# Side-chain replacements in a minibinder against ribonuclease VapC

The target is ribonuclease VapC from Halobacteria.

Target sequence: MIFVDSWVWIEFFAADDRWRDAEAVLERIPERGGVVATTVLMEVRYRIGEKFDAERAERVVGTIQRFEELEVVPITADAALTAARLREKYYQRGERELSYADAIHLALAMMTGCETLFSGDPDFEGLDEIETEVI

Starting binder sequence: MSREELLREFFRELAEAMKGVESEEDMRVLAREVKRFARENGMSLKEVVDAMMNYISKAPWSEALLVIRLVGFILFKGGYDEEEQ

Every structure, gain, loss and neutral result described here is computed rather than measured.

## Variant 1: V21E + F76P

V21E + F76P is predicted to destabilize the complex greatly, so the starting design remains the incumbent, the best design so far. Binder Val21 only grazes target Arg20, whereas Phe76, in helix 4, nestles among target Phe13, Ala14, Ile48, Phe52, Arg56 and Val60. The variant cannot be placed reliably on the target. Proline removes the aromatic ring and tends to break helices, making it the likelier cause, though the replacements are not tested separately.

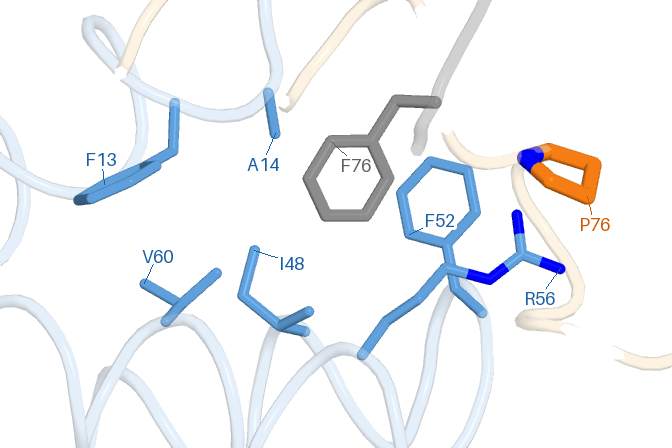
F76P laid onto the incumbent's pose near target Phe13, Ile48 and Phe52, with the old side chain gray, the new one orange and target residues blue. In every panel, a dashed line is a polar contact in that particular model; only those that persist from model to model count as bonds in the text.

## Variant 2: V49A + I68Q

V49A + I68Q ranks far worse and is dropped. Binder Val49, in helix 3, makes only glancing contact with target Arg59, while Ile68, in helix 4, rests against target Phe12, Phe13, Thr63 and Phe67. No dependable binding geometry emerges for the variant. Glutamine's polar amide probably suits this largely aromatic patch poorly, although V49A may also contribute.

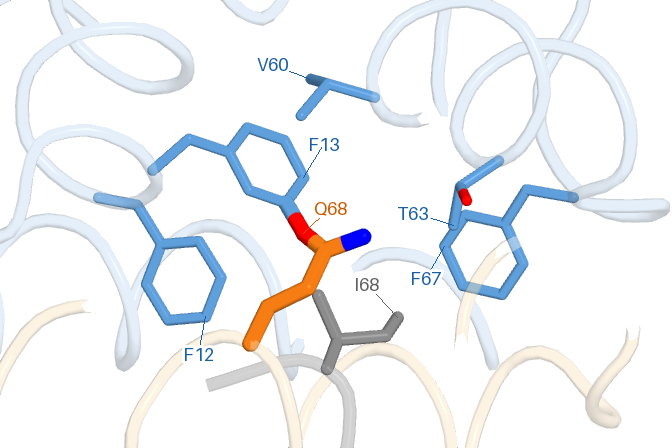
I68Q beside target Phe12, Phe13, Thr63 and Phe67.

## Variant 3: L75I

L75I leaves the ranking essentially unchanged, and the incumbent stays. In helix 4, binder Leu75 lies against target Arg56 and hydrogen bonds to it through the backbone. Ile75 contacts target Phe52 instead, and binder Asn54 loses its hydrogen bond to target Arg66. The new hydrophobic contact may roughly offset these losses.

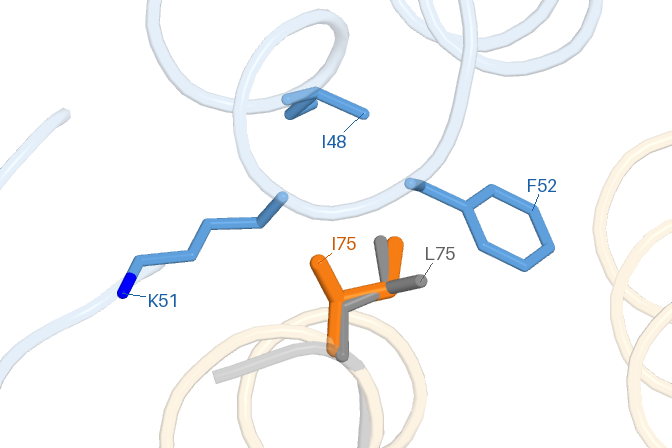
L75I near target Ile48, Lys51 and Phe52, with the old binder laid onto the new pose.

## Variant 4: L65W + F76K

A large destabilization is predicted for L65W + F76K, which is discarded. Binder Leu65, in helix 4, fits against target Phe12, Leu26 and Glu27, where tryptophan may be too bulky. Lysine at 76 brings a charge to the mostly nonpolar pocket that held the phenylalanine ring. As with the proline variant, no convincing pose results. Both cases suggest that Phe76 matters, though neither isolates it.

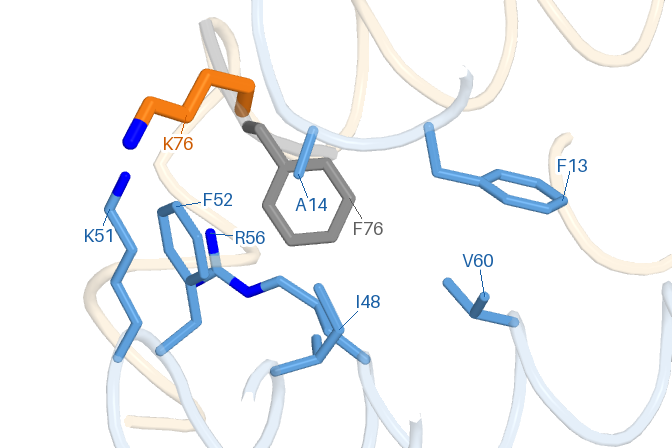
F76K laid onto the incumbent's pose among target Phe13, Ile48, Phe52 and Val60.

## Variant 5: M53I

M53I is predicted to stabilize the complex and becomes the incumbent. In helix 3, binder Met53 leans on target Arg59, whereas Ile53 meets target Thr63. Binder Arg69 gains a hydrogen bond to the backbone of target Phe13, and binder Tyr80 gains one to target Arg59, while binder Ile68 loses touch with target Phe67. The stiffer, branched isoleucine may seat the helices in a way that favors these polar contacts.

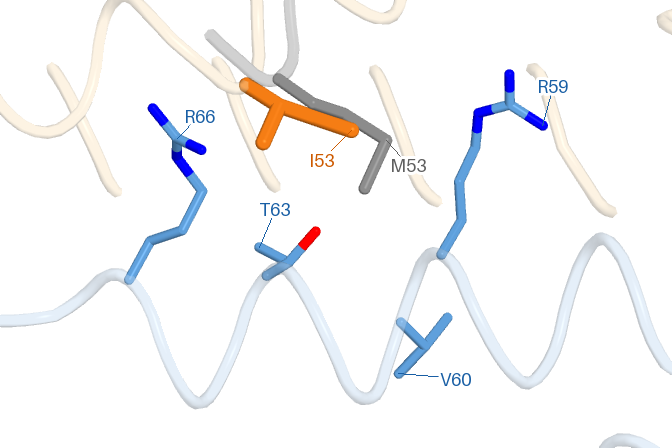
M53I with target Arg59, Val60, Thr63 and Arg66.

## Variant 6: K46Y + R69M

Against the new incumbent, K46Y + R69M ranks far worse and is set aside. In helix 3, binder Lys46 forms a salt bridge with target Glu55; tyrosine instead contacts target Phe52 and hydrogen bonds to Asp53. In helix 4, binder Met69 keeps arginine's contacts with target Phe12 and Trp19 and adds Glu23, but cannot donate hydrogen bonds to the backbone of target Phe13 and Ala15. The pose shifts, and the loss of either charged side chain could be responsible.

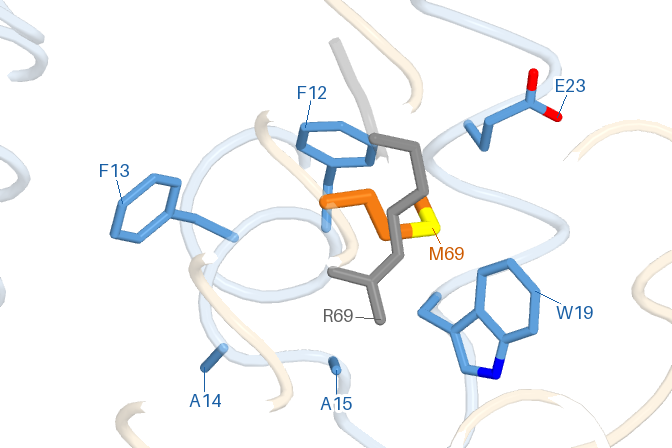
R69M near target Phe12, Phe13, Ala15, Trp19 and Glu23.

## Variant 7: W61K + Y80R

W61K + Y80R is predicted to destabilize the complex severely, so neither replacement is kept. Binder Trp61, in helix 4, covers target Leu26, Glu27, Ile29, Pro30, Phe67 and Glu69, and hydrogen bonds to the Leu26 backbone. Binder Tyr80, in helix 5, hydrogen bonds to target Arg59. The variant's placement is too uncertain to read contacts from. Lysine probably cannot replace the broad ring, and arginine at 80 may repel target Arg59.

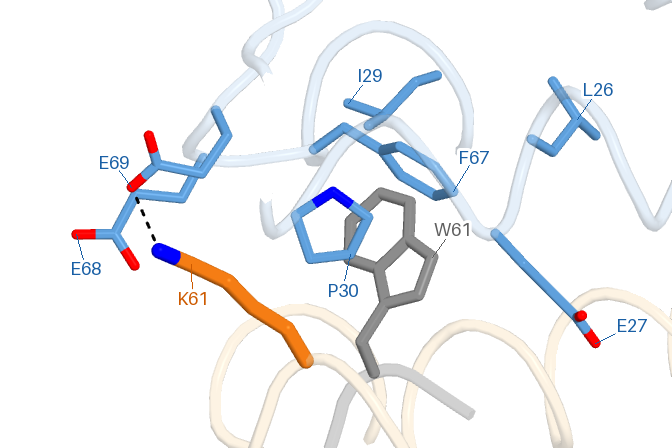
W61K beside target Leu26, Ile29, Pro30 and Phe67.

## Variant 8: I56V + V71I

I56V + V71I ranks better, and both replacements join the incumbent. Binder position 56, in helix 3, shrinks and trades target Phe67 for Thr63. In helix 4, Val71 has no lasting target contact, but the longer Ile71 reaches target Phe13 and Phe52.

The pose shifts: binder Val21 and Val49 meet target Trp19 and Phe52 respectively, and the backbone of binder Lys19 hydrogen bonds to target Arg20. Losses include the bond from binder Asn54 to target Arg66. Better coverage of aromatic residues may explain the gain, which belongs to the pair.

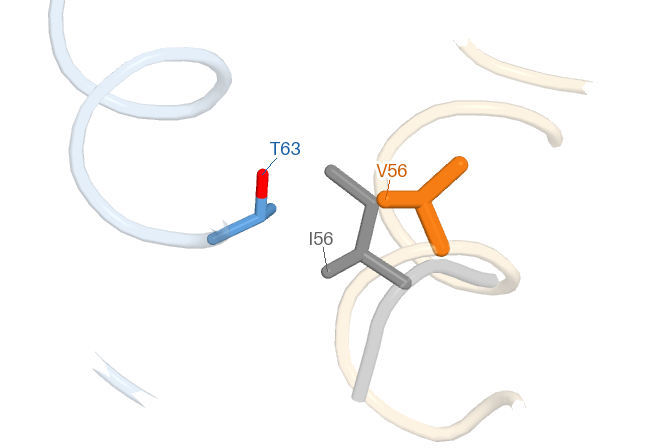
I56V near target Thr63, with the old binder laid onto the new pose.

## Variant 9: N54K + R69F

With N54K + R69F the design ranks far worse, and the incumbent holds. Binder position 54, in helix 3, only brushes the target before and after. Binder Arg69, however, hydrogen bonds to the backbone of target Phe12, Phe13 and Ala15 and forms a salt bridge with Asp16. In a shifted pose, Phe69 offers only packing, against target Phe12, Ala15 and Trp19. Together with the methionine variant, this suggests that nonpolar bulk cannot stand in for arginine's polar head.

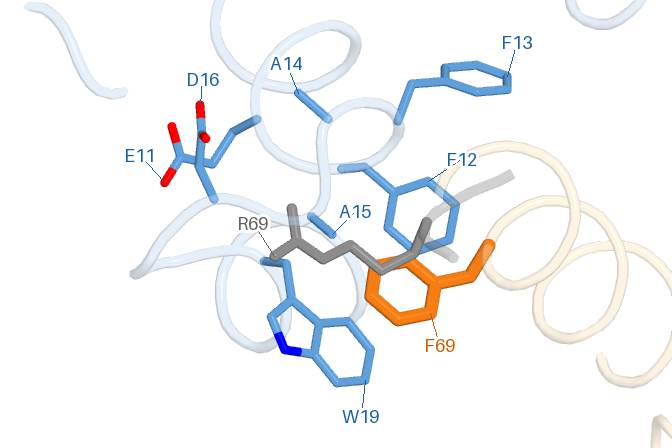
R69F with target Phe12, Phe13, Ala15, Asp16 and Trp19.

## Variant 10: K46R + W61Y

K46R + W61Y is predicted to destabilize the complex and is not retained. Binder Lys46 now scarcely reaches the target. Arg46 contacts target Phe52 and forms a salt bridge with Asp53, but also approaches the positive Arg56. Binder Tyr61 preserves the hydrogen bond to the target Leu26 backbone and most of the ring contacts, exchanging target Trp9 for Glu69. Binder Met18 and Lys19 lose their backbone bonds to target Arg20. These losses or the charge repulsion could account for the decline.

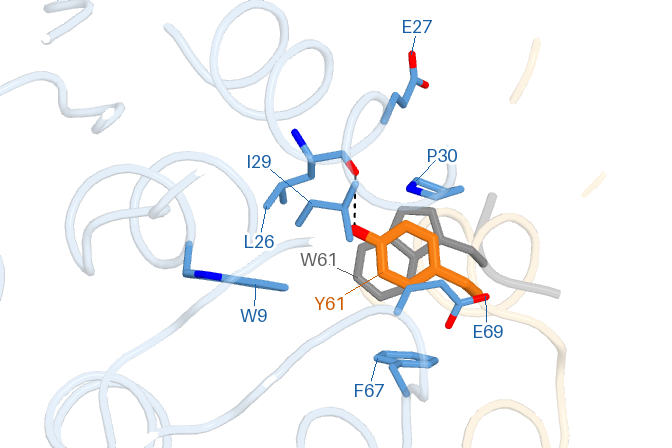
W61Y near target Trp9, Leu26, Phe67 and Glu69.

## Variant 11: S57G + W61Y

S57G + W61Y ranks about level with the incumbent, which stays. Binder position 57, in helix 3, skims target Thr63 and Arg66 as either serine or glycine. Binder Tyr61 again loses target Trp9 but holds Leu26, Ile29, Pro30 and Phe67, along with the backbone hydrogen bond. Tyrosine thus appears an adequate substitute for tryptophan, hinting that the previous decline involves Arg46.

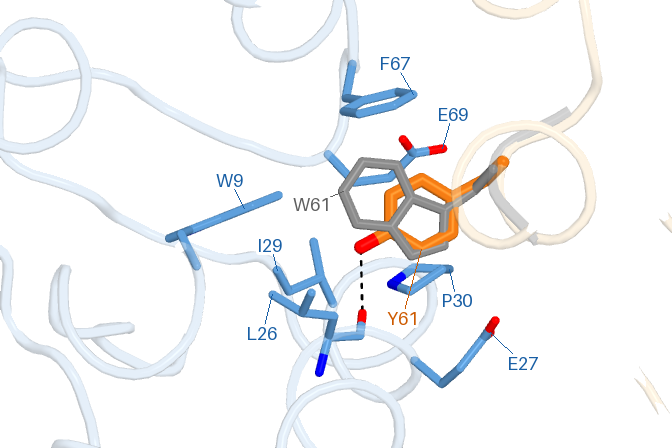
W61Y among target Trp9, Leu26, Ile29, Pro30 and Phe67.

## Variant 12: W61Y + I68A

W61Y + I68A is predicted to stabilize the complex, and both replacements are carried forward. Binder Tyr61 keeps the bond to the target Leu26 backbone and swaps target Trp9 for Glu69. Although smaller than isoleucine, binder Ala68 retains target Phe12 and Phe13 and adds Phe67.

The pose shifts, bringing binder Ile53 and Val56 against target Arg66 and restoring its hydrogen bond with binder Asn54, while binder Met18 and Lys19 release target Arg20. A small nonpolar residue at 68 may let the helices settle closer. W61Y brings no gain in its other pairings, which points toward alanine, but I68A is not tested alone.

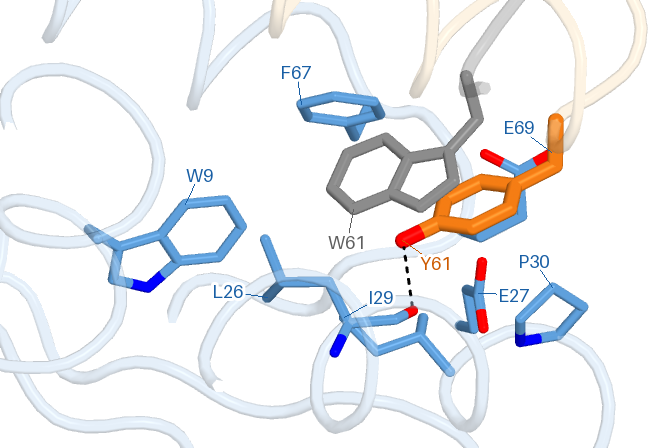
W61Y with target Leu26, Ile29, Pro30, Phe67 and Glu69.

## Variant 13: G72V

G72V ranks far worse, so glycine stays. Binder Gly72, in helix 4, lightly touches target Phe13, and valine presses against both Phe13 and Val60. Other contacts suffer: binder Ala68 loses target Phe12, binder Tyr61 loses target Ile29, and binder Arg69 loses its bond to the Phe13 backbone. Regained backbone bonds to target Arg20 do not compensate. The added side chain probably acts as a wedge where the helix needs a close approach.

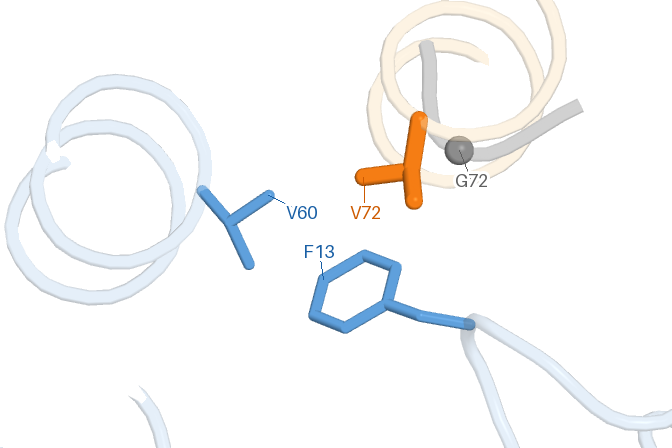
G72V beside target Phe13 and Val60.

## Variant 14: K46R

On its own, K46R has little predicted effect on stability and is not adopted. In the current pose, either side chain forms a salt bridge with target Glu55. Binder Arg46 also lies against target Arg59, adding contact but bringing like charges together. Binder Ile53 loses target Arg66, and binder Asp81 loses its salt bridge with target Arg56. The gains and losses appear to cancel.

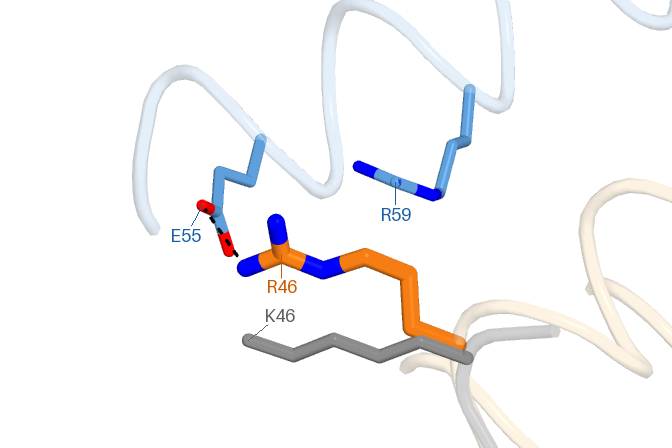
K46R with target Glu55 and Arg59.

## Variant 15: E84D

The ranking hardly moves with E84D, and the incumbent is unchanged. Binder position 84, in helix 5, has no persistent target contact with either side chain. A neutral result is reasonable for a replacement that preserves charge away from the interface.

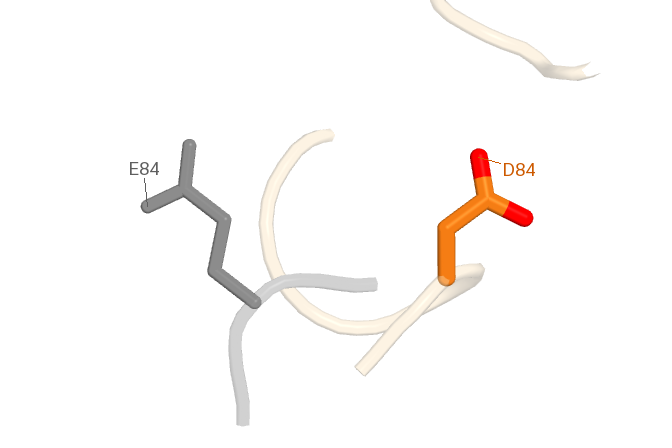
E84D with the old binder laid onto the new pose and no target residue near enough to draw.

## Variant 16: A17K + K46R

A17K + K46R ranks about the same as the incumbent and is left behind. Binder position 17, in helix 1, does not steadily engage the target as alanine or lysine. Binder Arg46 again keeps the salt bridge with target Glu55 while resting against the like-charged Arg59. Since K46R alone is neutral, A17K appears to add little.

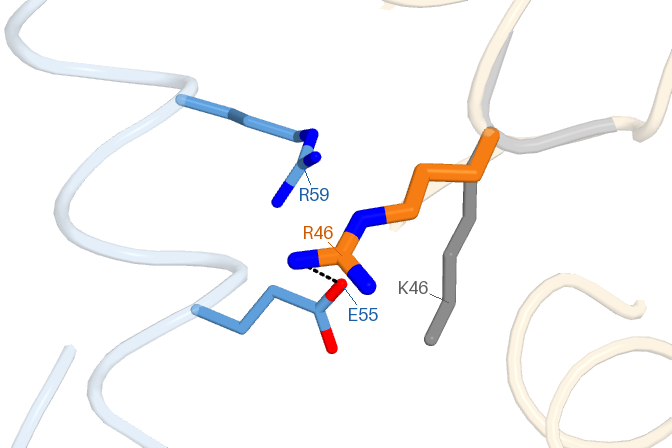
K46R near target Glu55 and Arg59.

## Variant 17: N54E + A68L

N54E + A68L is predicted to destabilize the complex and is rejected. Binder Glu54 trades asparagine's hydrogen bond to target Arg66 for a salt bridge with target Arg59. Binder Leu68 touches target Phe12, Phe13 and Phe67 just as alanine does, but the pose shifts and binder Ile53 and Val56 lose target Arg66. This fits the idea that bulk at 68 hinders close seating, although Glu54 could also draw helix 3 out of position.

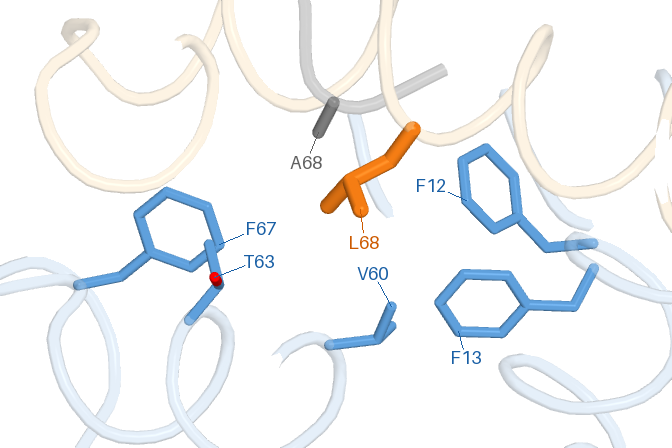
A68L among target Phe12, Phe13, Val60, Thr63 and Phe67.

## The final design: M53I + I56V + W61Y + I68A + V71I

Variant 12 is the best overall. It ranks far better than the starting design, and its interface is predicted with confidence.

Final binder sequence: MSREELLREFFRELAEAMKGVESEEDMRVLAREVKRFARENGMSLKEVVDAMINYVSKAPYSEALLVARLIGFILFKGGYDEEEQ

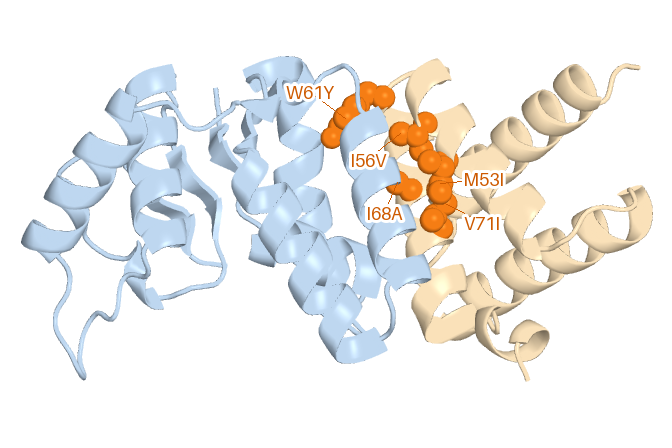
The whole final complex, with the target pale blue, the binder pale orange and side chains that differ from the start as orange spheres.

## What this target wants from a binder

The predictions favor an interface carried by binder helix 4, with large side chains flanking small ones. Position 61 suits an aromatic hydrogen-bond donor, tyrosine or tryptophan, beside target Leu26. Binder Leu65 and Phe76 cover nonpolar surfaces, and binder Arg69 bonds to the backbone of target Phe12 and Phe13. Between them, the predictions favor glycine at 72 and, less certainly, alanine at 68.

In helix 3, they favor isoleucine at 53, valine at 56 (introduced together with Ile71) and asparagine at 54, all meeting target Arg66. Around this core, binder Lys46, Asp50, Lys77 and Asp81 pair with target Glu55, Arg59, Asp16 and Arg56 respectively, and binder Tyr80 hydrogen bonds to target Glu55 and Arg59.

The clearest thing to avoid is added bulk at 72. Paired replacements also argue against proline or lysine at 76, lysine at 61, glutamine or leucine at 68, and nonpolar substitutes for the binder's Arg69.